Designing a minibinder for a nuclear pore complex subunit

The starting design is a 66-residue minibinder that lays its second and third helices against a mostly helical patch of its target, a protein from Cytophagales described as a nuclear pore complex subunit. All structures and binding outcomes here come from computation, and none has been measured.

The target sequence, which may be one domain of the protein, is: MLDLNILPSQRTPLIDYKLENNKITISGRSIPENAIDFFNPLFKWADSFCSDPNRNKLSIDINLDYFNTSSSKCLIEFFRKMERCSKKGKEVIVNWIYDSQDESMYETGEDFMQIINLPFNMKSI

The starting design is: MDVEELLELMKKKKKEIKKKSDNKEIADAVWLLILFAEKAAERGKKRPSRTLERFLEEFEEFLEKQ

Modelled complex:
Amino acid sequence: MLDLNILPSQRTPLIDYKLENNKITISGRSIPENAIDFFNPLFKWADSFCSDPNRNKLSIDINLDYFNTSSSKCLIEFFRKMERCSKKGKEVIVNWIYDSQDESMYETGEDFMQIINLPFNMKSI
Amino acid sequence: MDVEELLELMKKKKKEIKKKSDNKEIADAVWLLILFAEKAAERGKKRPSRTLERFLEEFEEFLEKQ
Repeated sequence: MLDLNILPSQRTPLIDYKLENNKITISGRSIPENAIDFFNPLFKWADSFCSDPNRNKLSIDINLDYFNTSSSKCLIEFFRKMERCSKKGKEVIVNWIYDSQDESMYETGEDFMQIINLPFNMKSI
Repeated sequence: MDVEELLELMKKKKKEIKKKSDNKEIADAVWLLILFAEKAAERGKKRPSRTLERFLEEFEEFLEKQ
């Protein structure tokens, strides 16, 4: 069964997959003590999604107000898995959601957009 | 420091890490800095973005803790 719901904490984001919307949401703040351990369920979810012939669409909503270096590495690893998924024919898009007054997160999104080979939308709120 | 200087510095650090035992946090930071600096240089950027400056600051903090 393809399912993922990680509740937010002071140091870790919400990670939630909504099958009915074909959407995974990553939101909040990401400064985990061990980023690999924290993000590992997301990596396993990604592998399962990519190999599931009945799942062909995904939108990825990133709505973070801060994330550290180790989280950045893990996010890129997740995006690389999704890029491989997309090359196999699945429709995967990224929505980078940021506070319109948060210039730092805006710039971070633009930098990620240059690195990630998926449809990538900048969305201010 | 401009983007090309940052890129050259991080390439040197990458070689140093390969000669020593693994420090995962430092290796990850160097990997990220190279990835983003290479793309910025390809796009003709001279000044590091705030994102790159933050990654560099975290990298320096990791070095101080080691």

On the binder's second helix, W31, L32, L35 and F36 form a hydrophobic face that covers the target's T69, S72, K73, I76, F112 and I115. At one end, binder D28 makes a salt bridge with target K73, and at the other, binder K39 and R43 reach target Q114. The third helix is more polar, with R50 and T51 meeting the target between E103 and D111, and R54, F55 and E58 meeting it between Y66 and S72. Each trial mutates the baseline, meaning the best design so far, and is compared with it. Mutations are always in the binder.

Would L32V and E53K together hurt how this binder sticks to the target? No, they are predicted to help. In the second helix, L32 rests against the target's T69, S72 and K73, and the shorter valine keeps T69 and K73 while letting go of S72. Position 53, in the third helix, reverses its charge but has no lasting contact with the target either way. A compact side chain may fit better at 32, or the charge change may act indirectly, but the trial cannot separate the two. Both mutations enter the baseline.

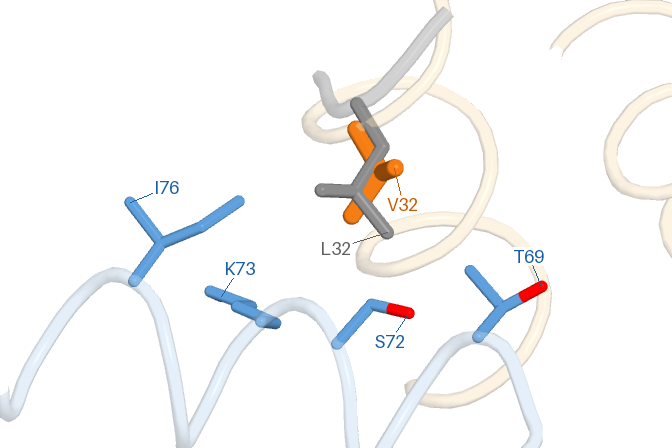
L32V beside target T69, S72, K73 and I76, with the old side chain in gray, the new one in orange and the target's residues in blue. Each close-up shows one of several predicted models, with close polar atoms joined by dashes; the text goes by what most predictions agree on, which may be fewer bonds.

Does E25K tend to improve or spoil binding? In the prediction, it tends to spoil it. Binder E25, early in the second helix, stays clear of the target, whereas the lysine just brushes target E33. Elsewhere, binder K39 slips off target Q114. A lysine near a glutamate would ordinarily be welcome, so the local contacts do not explain the decline.

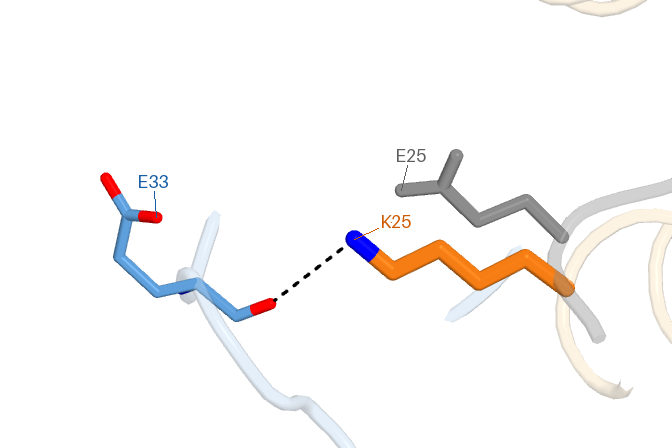
E25K with target E33.

Should you prioritize K39R with R47K when choosing which binders to make? There is no particular reason to, as predicted binding is about the same. Binder K39 lies along the target's Q114 and I115, and arginine keeps both while adding a hydrogen bond to the Q114 backbone. Position 47 sits in a loop and does not engage the target with either side chain. Both swaps preserve a positive charge, and the baseline stays as it is.

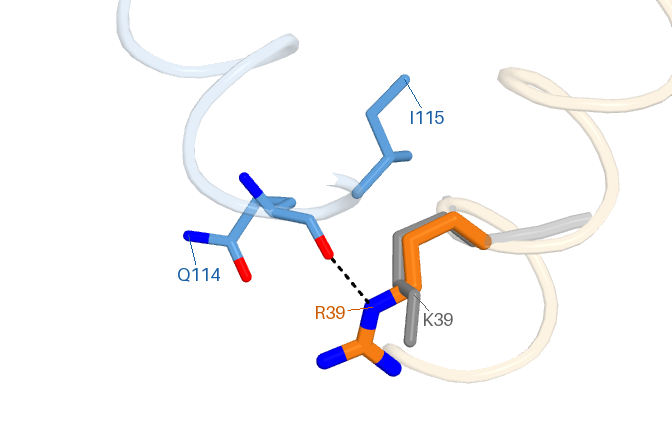
K39R with target Q114 and I115.

Would D22T combined with K39R weaken the binder's hold? Yes, the pair is predicted to hurt. R39 again donates its hydrogen bond to the backbone of target Q114. Binder position 22, in the loop before the second helix, makes no regular contact as aspartate or threonine, so the interface offers no clear explanation. Aspartates in such loops often help stabilize the start of a helix, which is one possible reason.

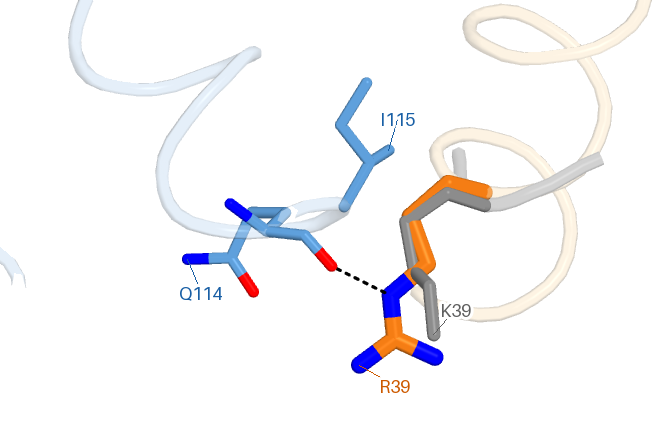
K39R, here paired with D22T, next to target Q114 and I115.

Is F55Q likely to improve binding or spoil it? It is expected to spoil it. In the baseline, the ring of F55 on the third helix sits against the target's T69 and S72, and glutamine only grazes them. Although these target residues carry hydroxyl groups, they also expose carbon surface, which a broad nonpolar ring probably covers better than a flexible amide does.

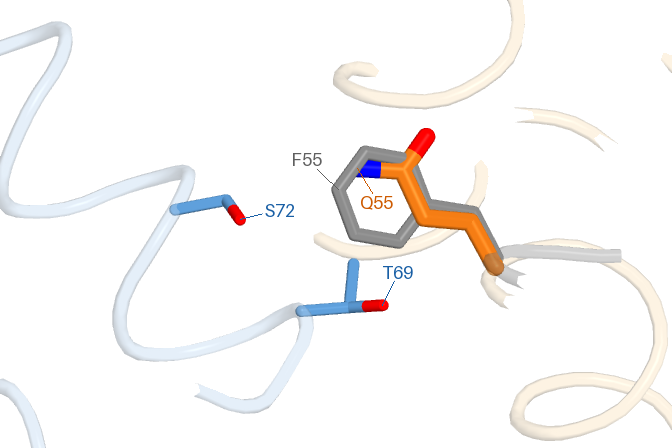
F55Q with target T69 and S72.

Should R54M go high on the list of binders to make? No, put it low, because predicted binding falls sharply. In the baseline, R54 on the third helix only skims the target's S104 and T108. Methionine settles against target Y66, and binder R50 picks up target S104, so the contacts alone do not account for the drop. The lost positive charge may matter, since this part of the target carries the acidic E103, E107 and D111.

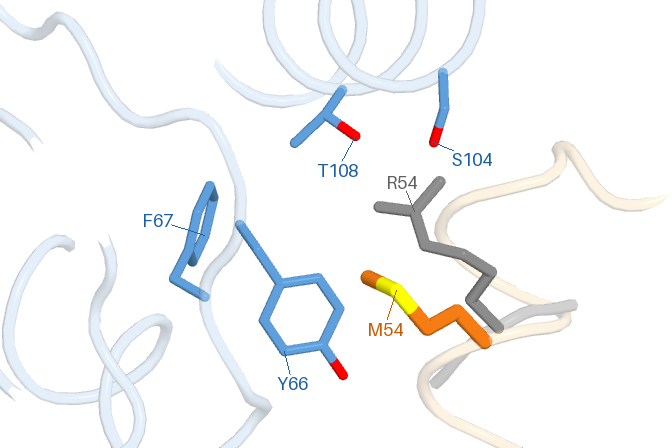
R54M among target Y66, F67, S104 and T108.

Would K39R on its own hurt binding? No, it is predicted to have no real effect. The arginine keeps the lysine's contacts with target Q114 and I115 and adds the backbone hydrogen bond to Q114, while binder V32 now reaches target S72. A hydrogen bond at the edge of an interface often just replaces one with water, which may be why it earns nothing. The result also points toward D22T as the cause of the earlier decline with that pair.

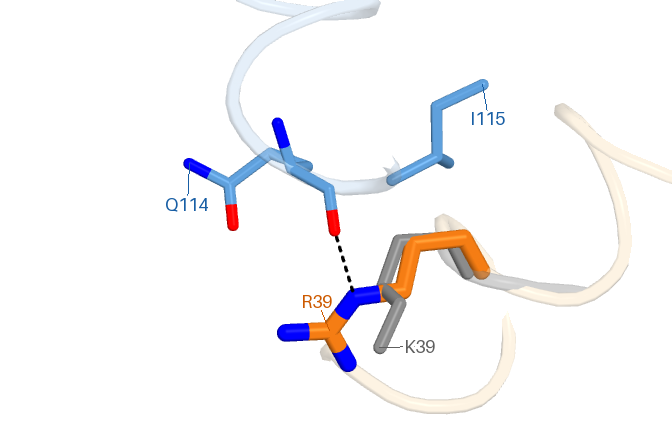
K39R as a single mutation, with target Q114 and I115.

Does pairing D2T with K39R improve binding or spoil it? By the computation, it seems to do neither. Position 2, at the binder's amino terminus, stays off the target before and after, and R39 makes its usual hydrogen bond to target Q114. Removing this aspartate appears harmless, and neither mutation is kept.

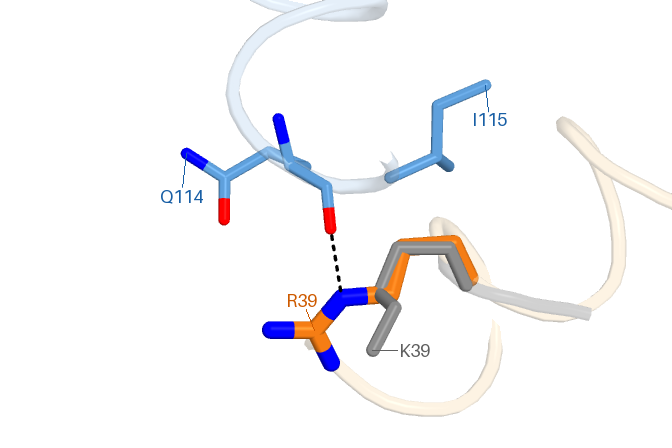
K39R, here paired with D2T, beside target Q114 and I115.

Does R43K deserve priority? Not especially, since modelled binding is essentially unchanged. At the end of the second helix, R43 both leans on target Q114 and forms a hydrogen bond with it. Lysine gives up the close packing but keeps the bond, suggesting that either long, basic side chain can serve here.

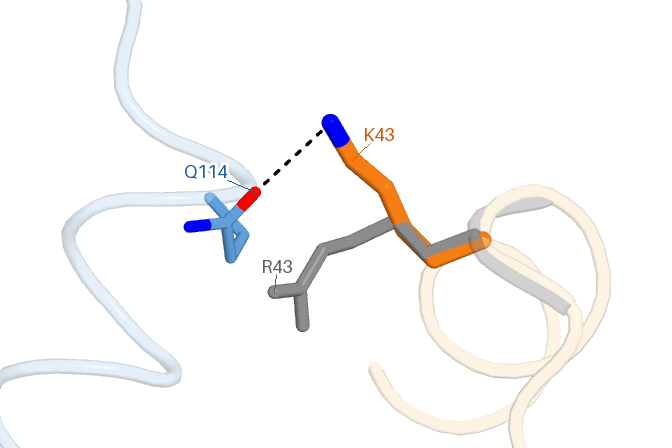
R43K with target Q114.

Would E25K together with K39R harm binding? Yes, the prediction is that it would. Binder K25 again makes only glancing contact with target E33, and R39 lies on target Q114 and I115 without its backbone hydrogen bond. Binder R50 and F55 gain contact with target S104 and N68, respectively, but R43 loses its hydrogen bond to target Q114, and T51 loses its bonds to target D111 and the T108 backbone. Given the single-mutation results, E25K is the likelier cause.

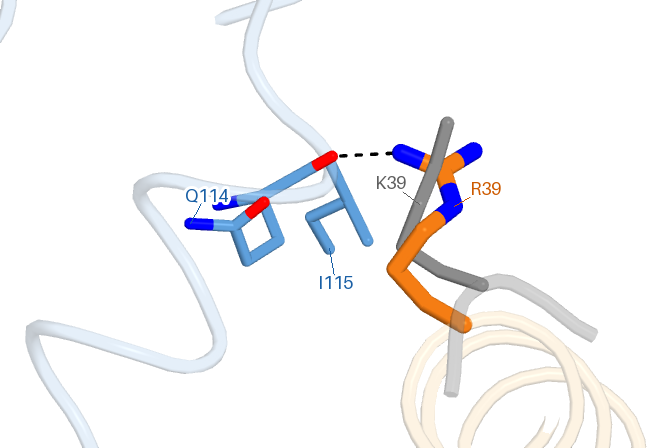
K39R, here paired with E25K, against target Q114 and I115.

Does R50N tend to help binding or spoil it? It seems to do neither in the model. At the start of the third helix, R50 forms salt bridges with the target's E103 and E107. Asparagine gives these up but stays against E107, keeping the backbone hydrogen bond and making another with its side chain. Exposed salt bridges compete with water, so a short, neutral hydrogen-bonding group may be a fair exchange.

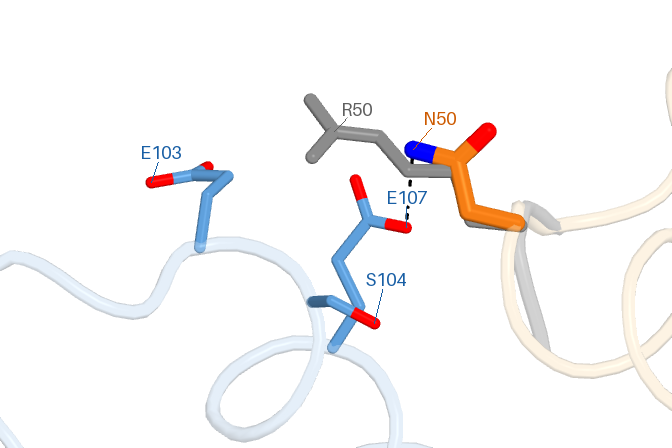
R50N with target E103, S104 and E107.

Should you prioritize F36A? No, predicted binding falls a long way. From the middle of the second helix, F36 nestles among the target's I76, D111, F112 and I115. With alanine there, the model no longer places the binder on the target with any certainty, so no new contacts can be described. The ring is probably a central hydrophobic anchor whose space a methyl group cannot fill.

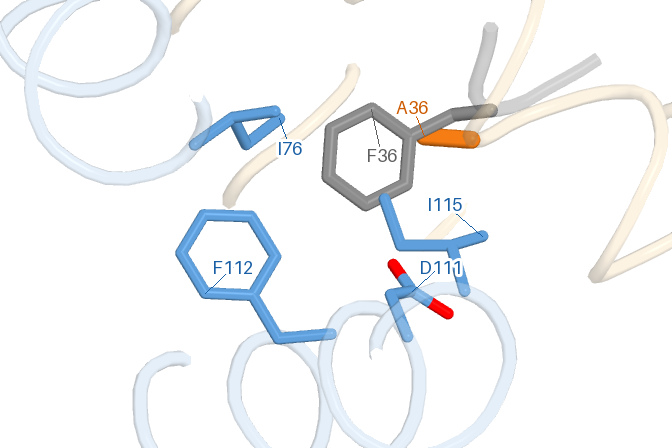
F36A with target I76, D111, F112 and I115.

Would D28A with F55L loosen the binder's grip? Yes, they are predicted to hurt. Alanine at 28 still touches target K73 but cannot form the aspartate's salt bridge, and leucine at 55 keeps target T69 but not S72. Binder K24 also moves away from target I36 and K73, while binder R50 gains target S104 and loses its backbone hydrogen bond to E107. The missing charge pair, the missing ring or both could be responsible.

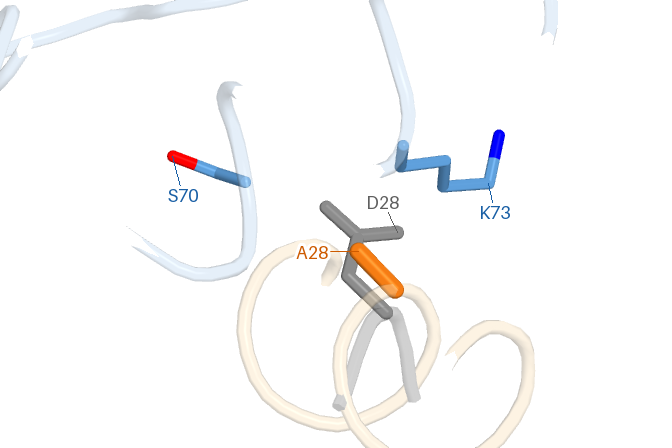
D28A with target S70 and K73.

Do V32I and F36L together improve binding or spoil it? They are predicted to spoil it badly. Isoleucine at 32 keeps target T69 but loses K73. Leucine at 36 touches only target D111, leaving the hydrophobic I76, F112 and I115. Binder L35 also parts from target I76, T51 loses its hydrogen bond to the target's T108 backbone, and R43 trades its bond to target Q114 for a salt bridge with D111. The emptier hydrophobic site echoes F36A, though V32I may share the blame.

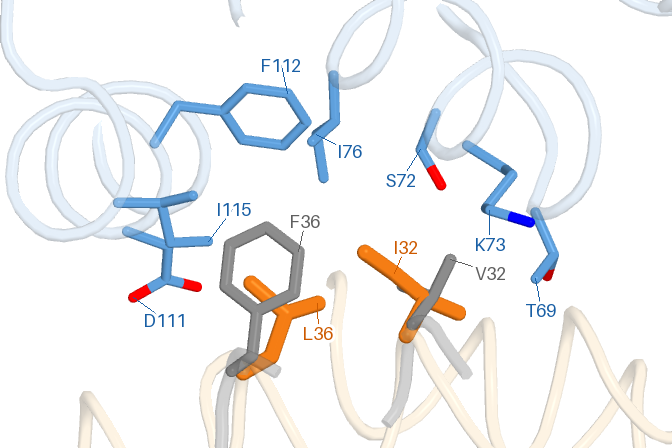
F36L and V32I with target T69, S72, K73, I76, D111, F112 and I115.

Is F55A worth moving up the queue? No, move it down, as computed binding drops steeply. Where the ring covered target T69 and S72, alanine hardly reaches T69, and binder T51 loses its hydrogen bond to the target's T108 backbone. The loss is greater than with glutamine, which suggests that bulk matters at 55 as well as nonpolar character.

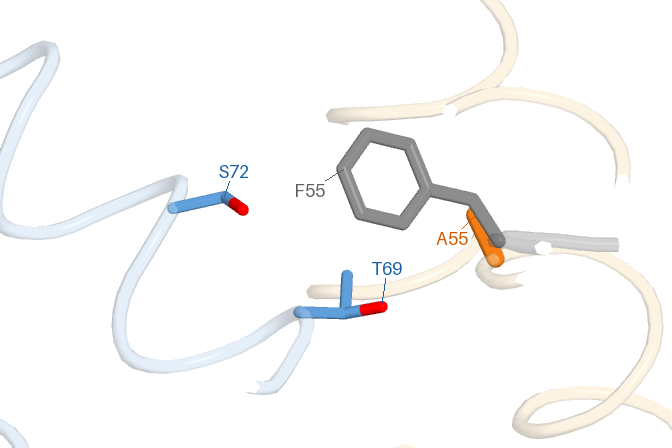
F55A with target T69 and S72.

Would F36W hurt how the binder sticks? Yes, it is expected to hurt. Tryptophan keeps the target's D111, F112 and I115 but exchanges I76 for T108. Binder F55 gains target F67 and N68, while binder R50 lifts from target E107, and R43 and T51 lose hydrogen bonds to target Q114 and the T108 backbone. The larger ring seems to nudge the binder out of position, although the predicted cost is smaller than with alanine.

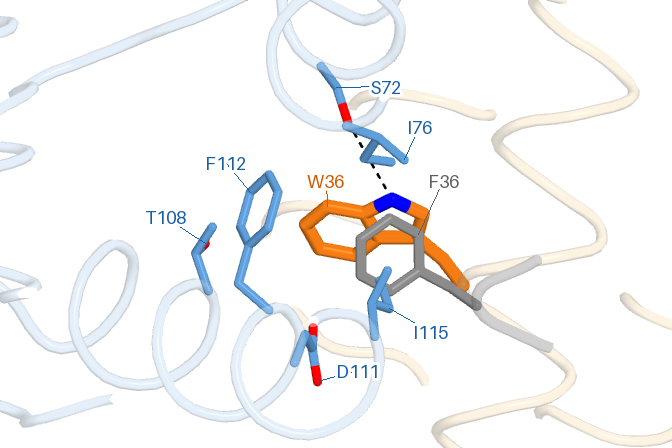
F36W among target S72, I76, T108, D111, F112 and I115.

Does R54K with E58D tend to improve or spoil binding? The prediction suggests neither. Lysine at 54 moves from the fringe of target S104 and T108 onto Y66. Further along the third helix, E58 touches target N68 and forms hydrogen bonds with T69 and its backbone; the shorter aspartate rests on T69 and keeps only the side-chain bond. Binder R50 and T51 gain packing with target S104 and D111, respectively, while V32 leaves target T69 and T51 loses its bond to the T108 backbone. Lysine and methionine both reach Y66, so their different outcomes fit a need for positive charge at 54, though E58D clouds the comparison.

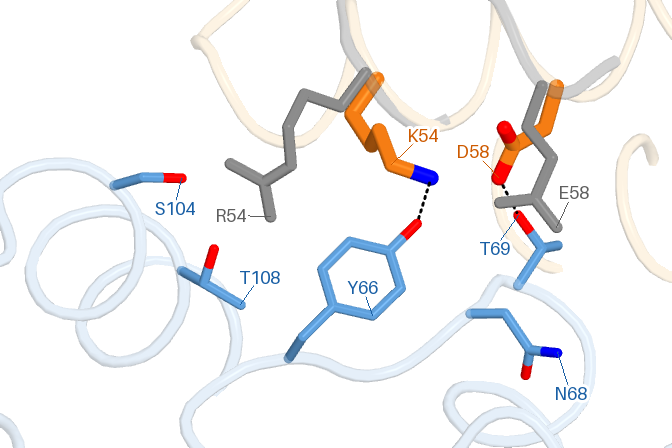
E58D and R54K with target Y66, N68, T69, S104 and T108.

Should you prioritize F62L? Yes, predicted binding rises. Position 62, late in the third helix, does not engage the target as phenylalanine or leucine. The changes appear on the second helix, where binder D28 now touches target S70 and forms a hydrogen bond with it, and binder A29 meets target T69. Meanwhile binder K24 leaves target I36, and F55 leaves target S72. The smaller side chain may let the binder's helices settle differently, so any benefit is probably indirect. F62L joins the baseline.

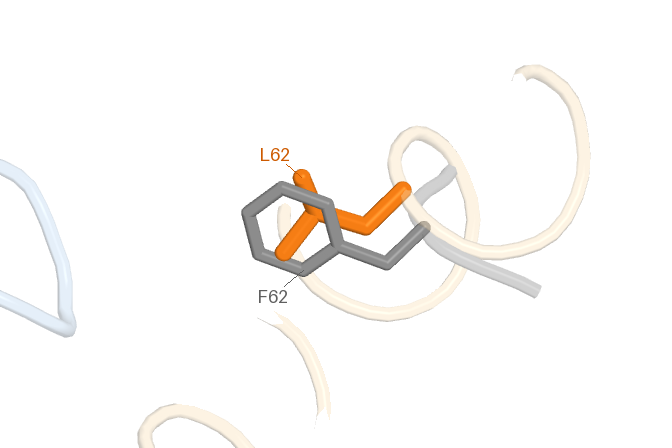
F62L, with no target residue close enough to be drawn.

The best design overall carries L32V, E53K and F62L. It is predicted to bind better than the starting design, and its interface is modelled with confidence.

Its sequence is: MDVEELLELMKKKKKEIKKKSDNKEIADAVWVLILFAEKAAERGKKRPSRTLKRFLEEFEELLEKQ

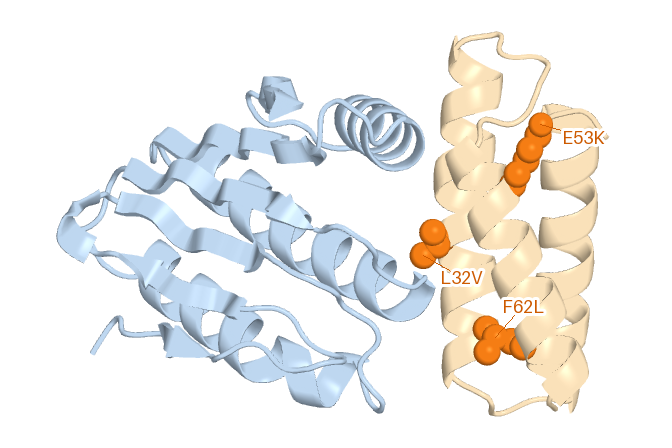
The final complex, with the target in pale blue, the binder in pale orange and the side chains that differ from the start as orange spheres.

The predictions favor a binder that brings two phenylalanines to this target. F36 fills the site formed by the target's I76, D111, F112 and I115, and F55 covers target T69. Every design replacing either one fares worse, with alanine especially costly and the larger tryptophan no substitute at 36. Binder W31, V32 and L35 complete the hydrophobic face, though 31 and 35 are untested and valine's advantage at 32 is seen only together with E53K.

Around that core, the predictions favor a positive side chain at binder position 54 and, less certainly, an aspartate at 28 facing target S70 and K73. Binder T51 and an acidic residue at 58 supply hydrogen bonds to the target's T108, D111 and T69. The rim is more forgiving, accepting lysine or arginine at 39 and 43, and arginine or asparagine at 50. Binder positions off the interface count too: the predictions favor leucine over phenylalanine at 62, and argue against lysine at 25 and probably threonine at 22.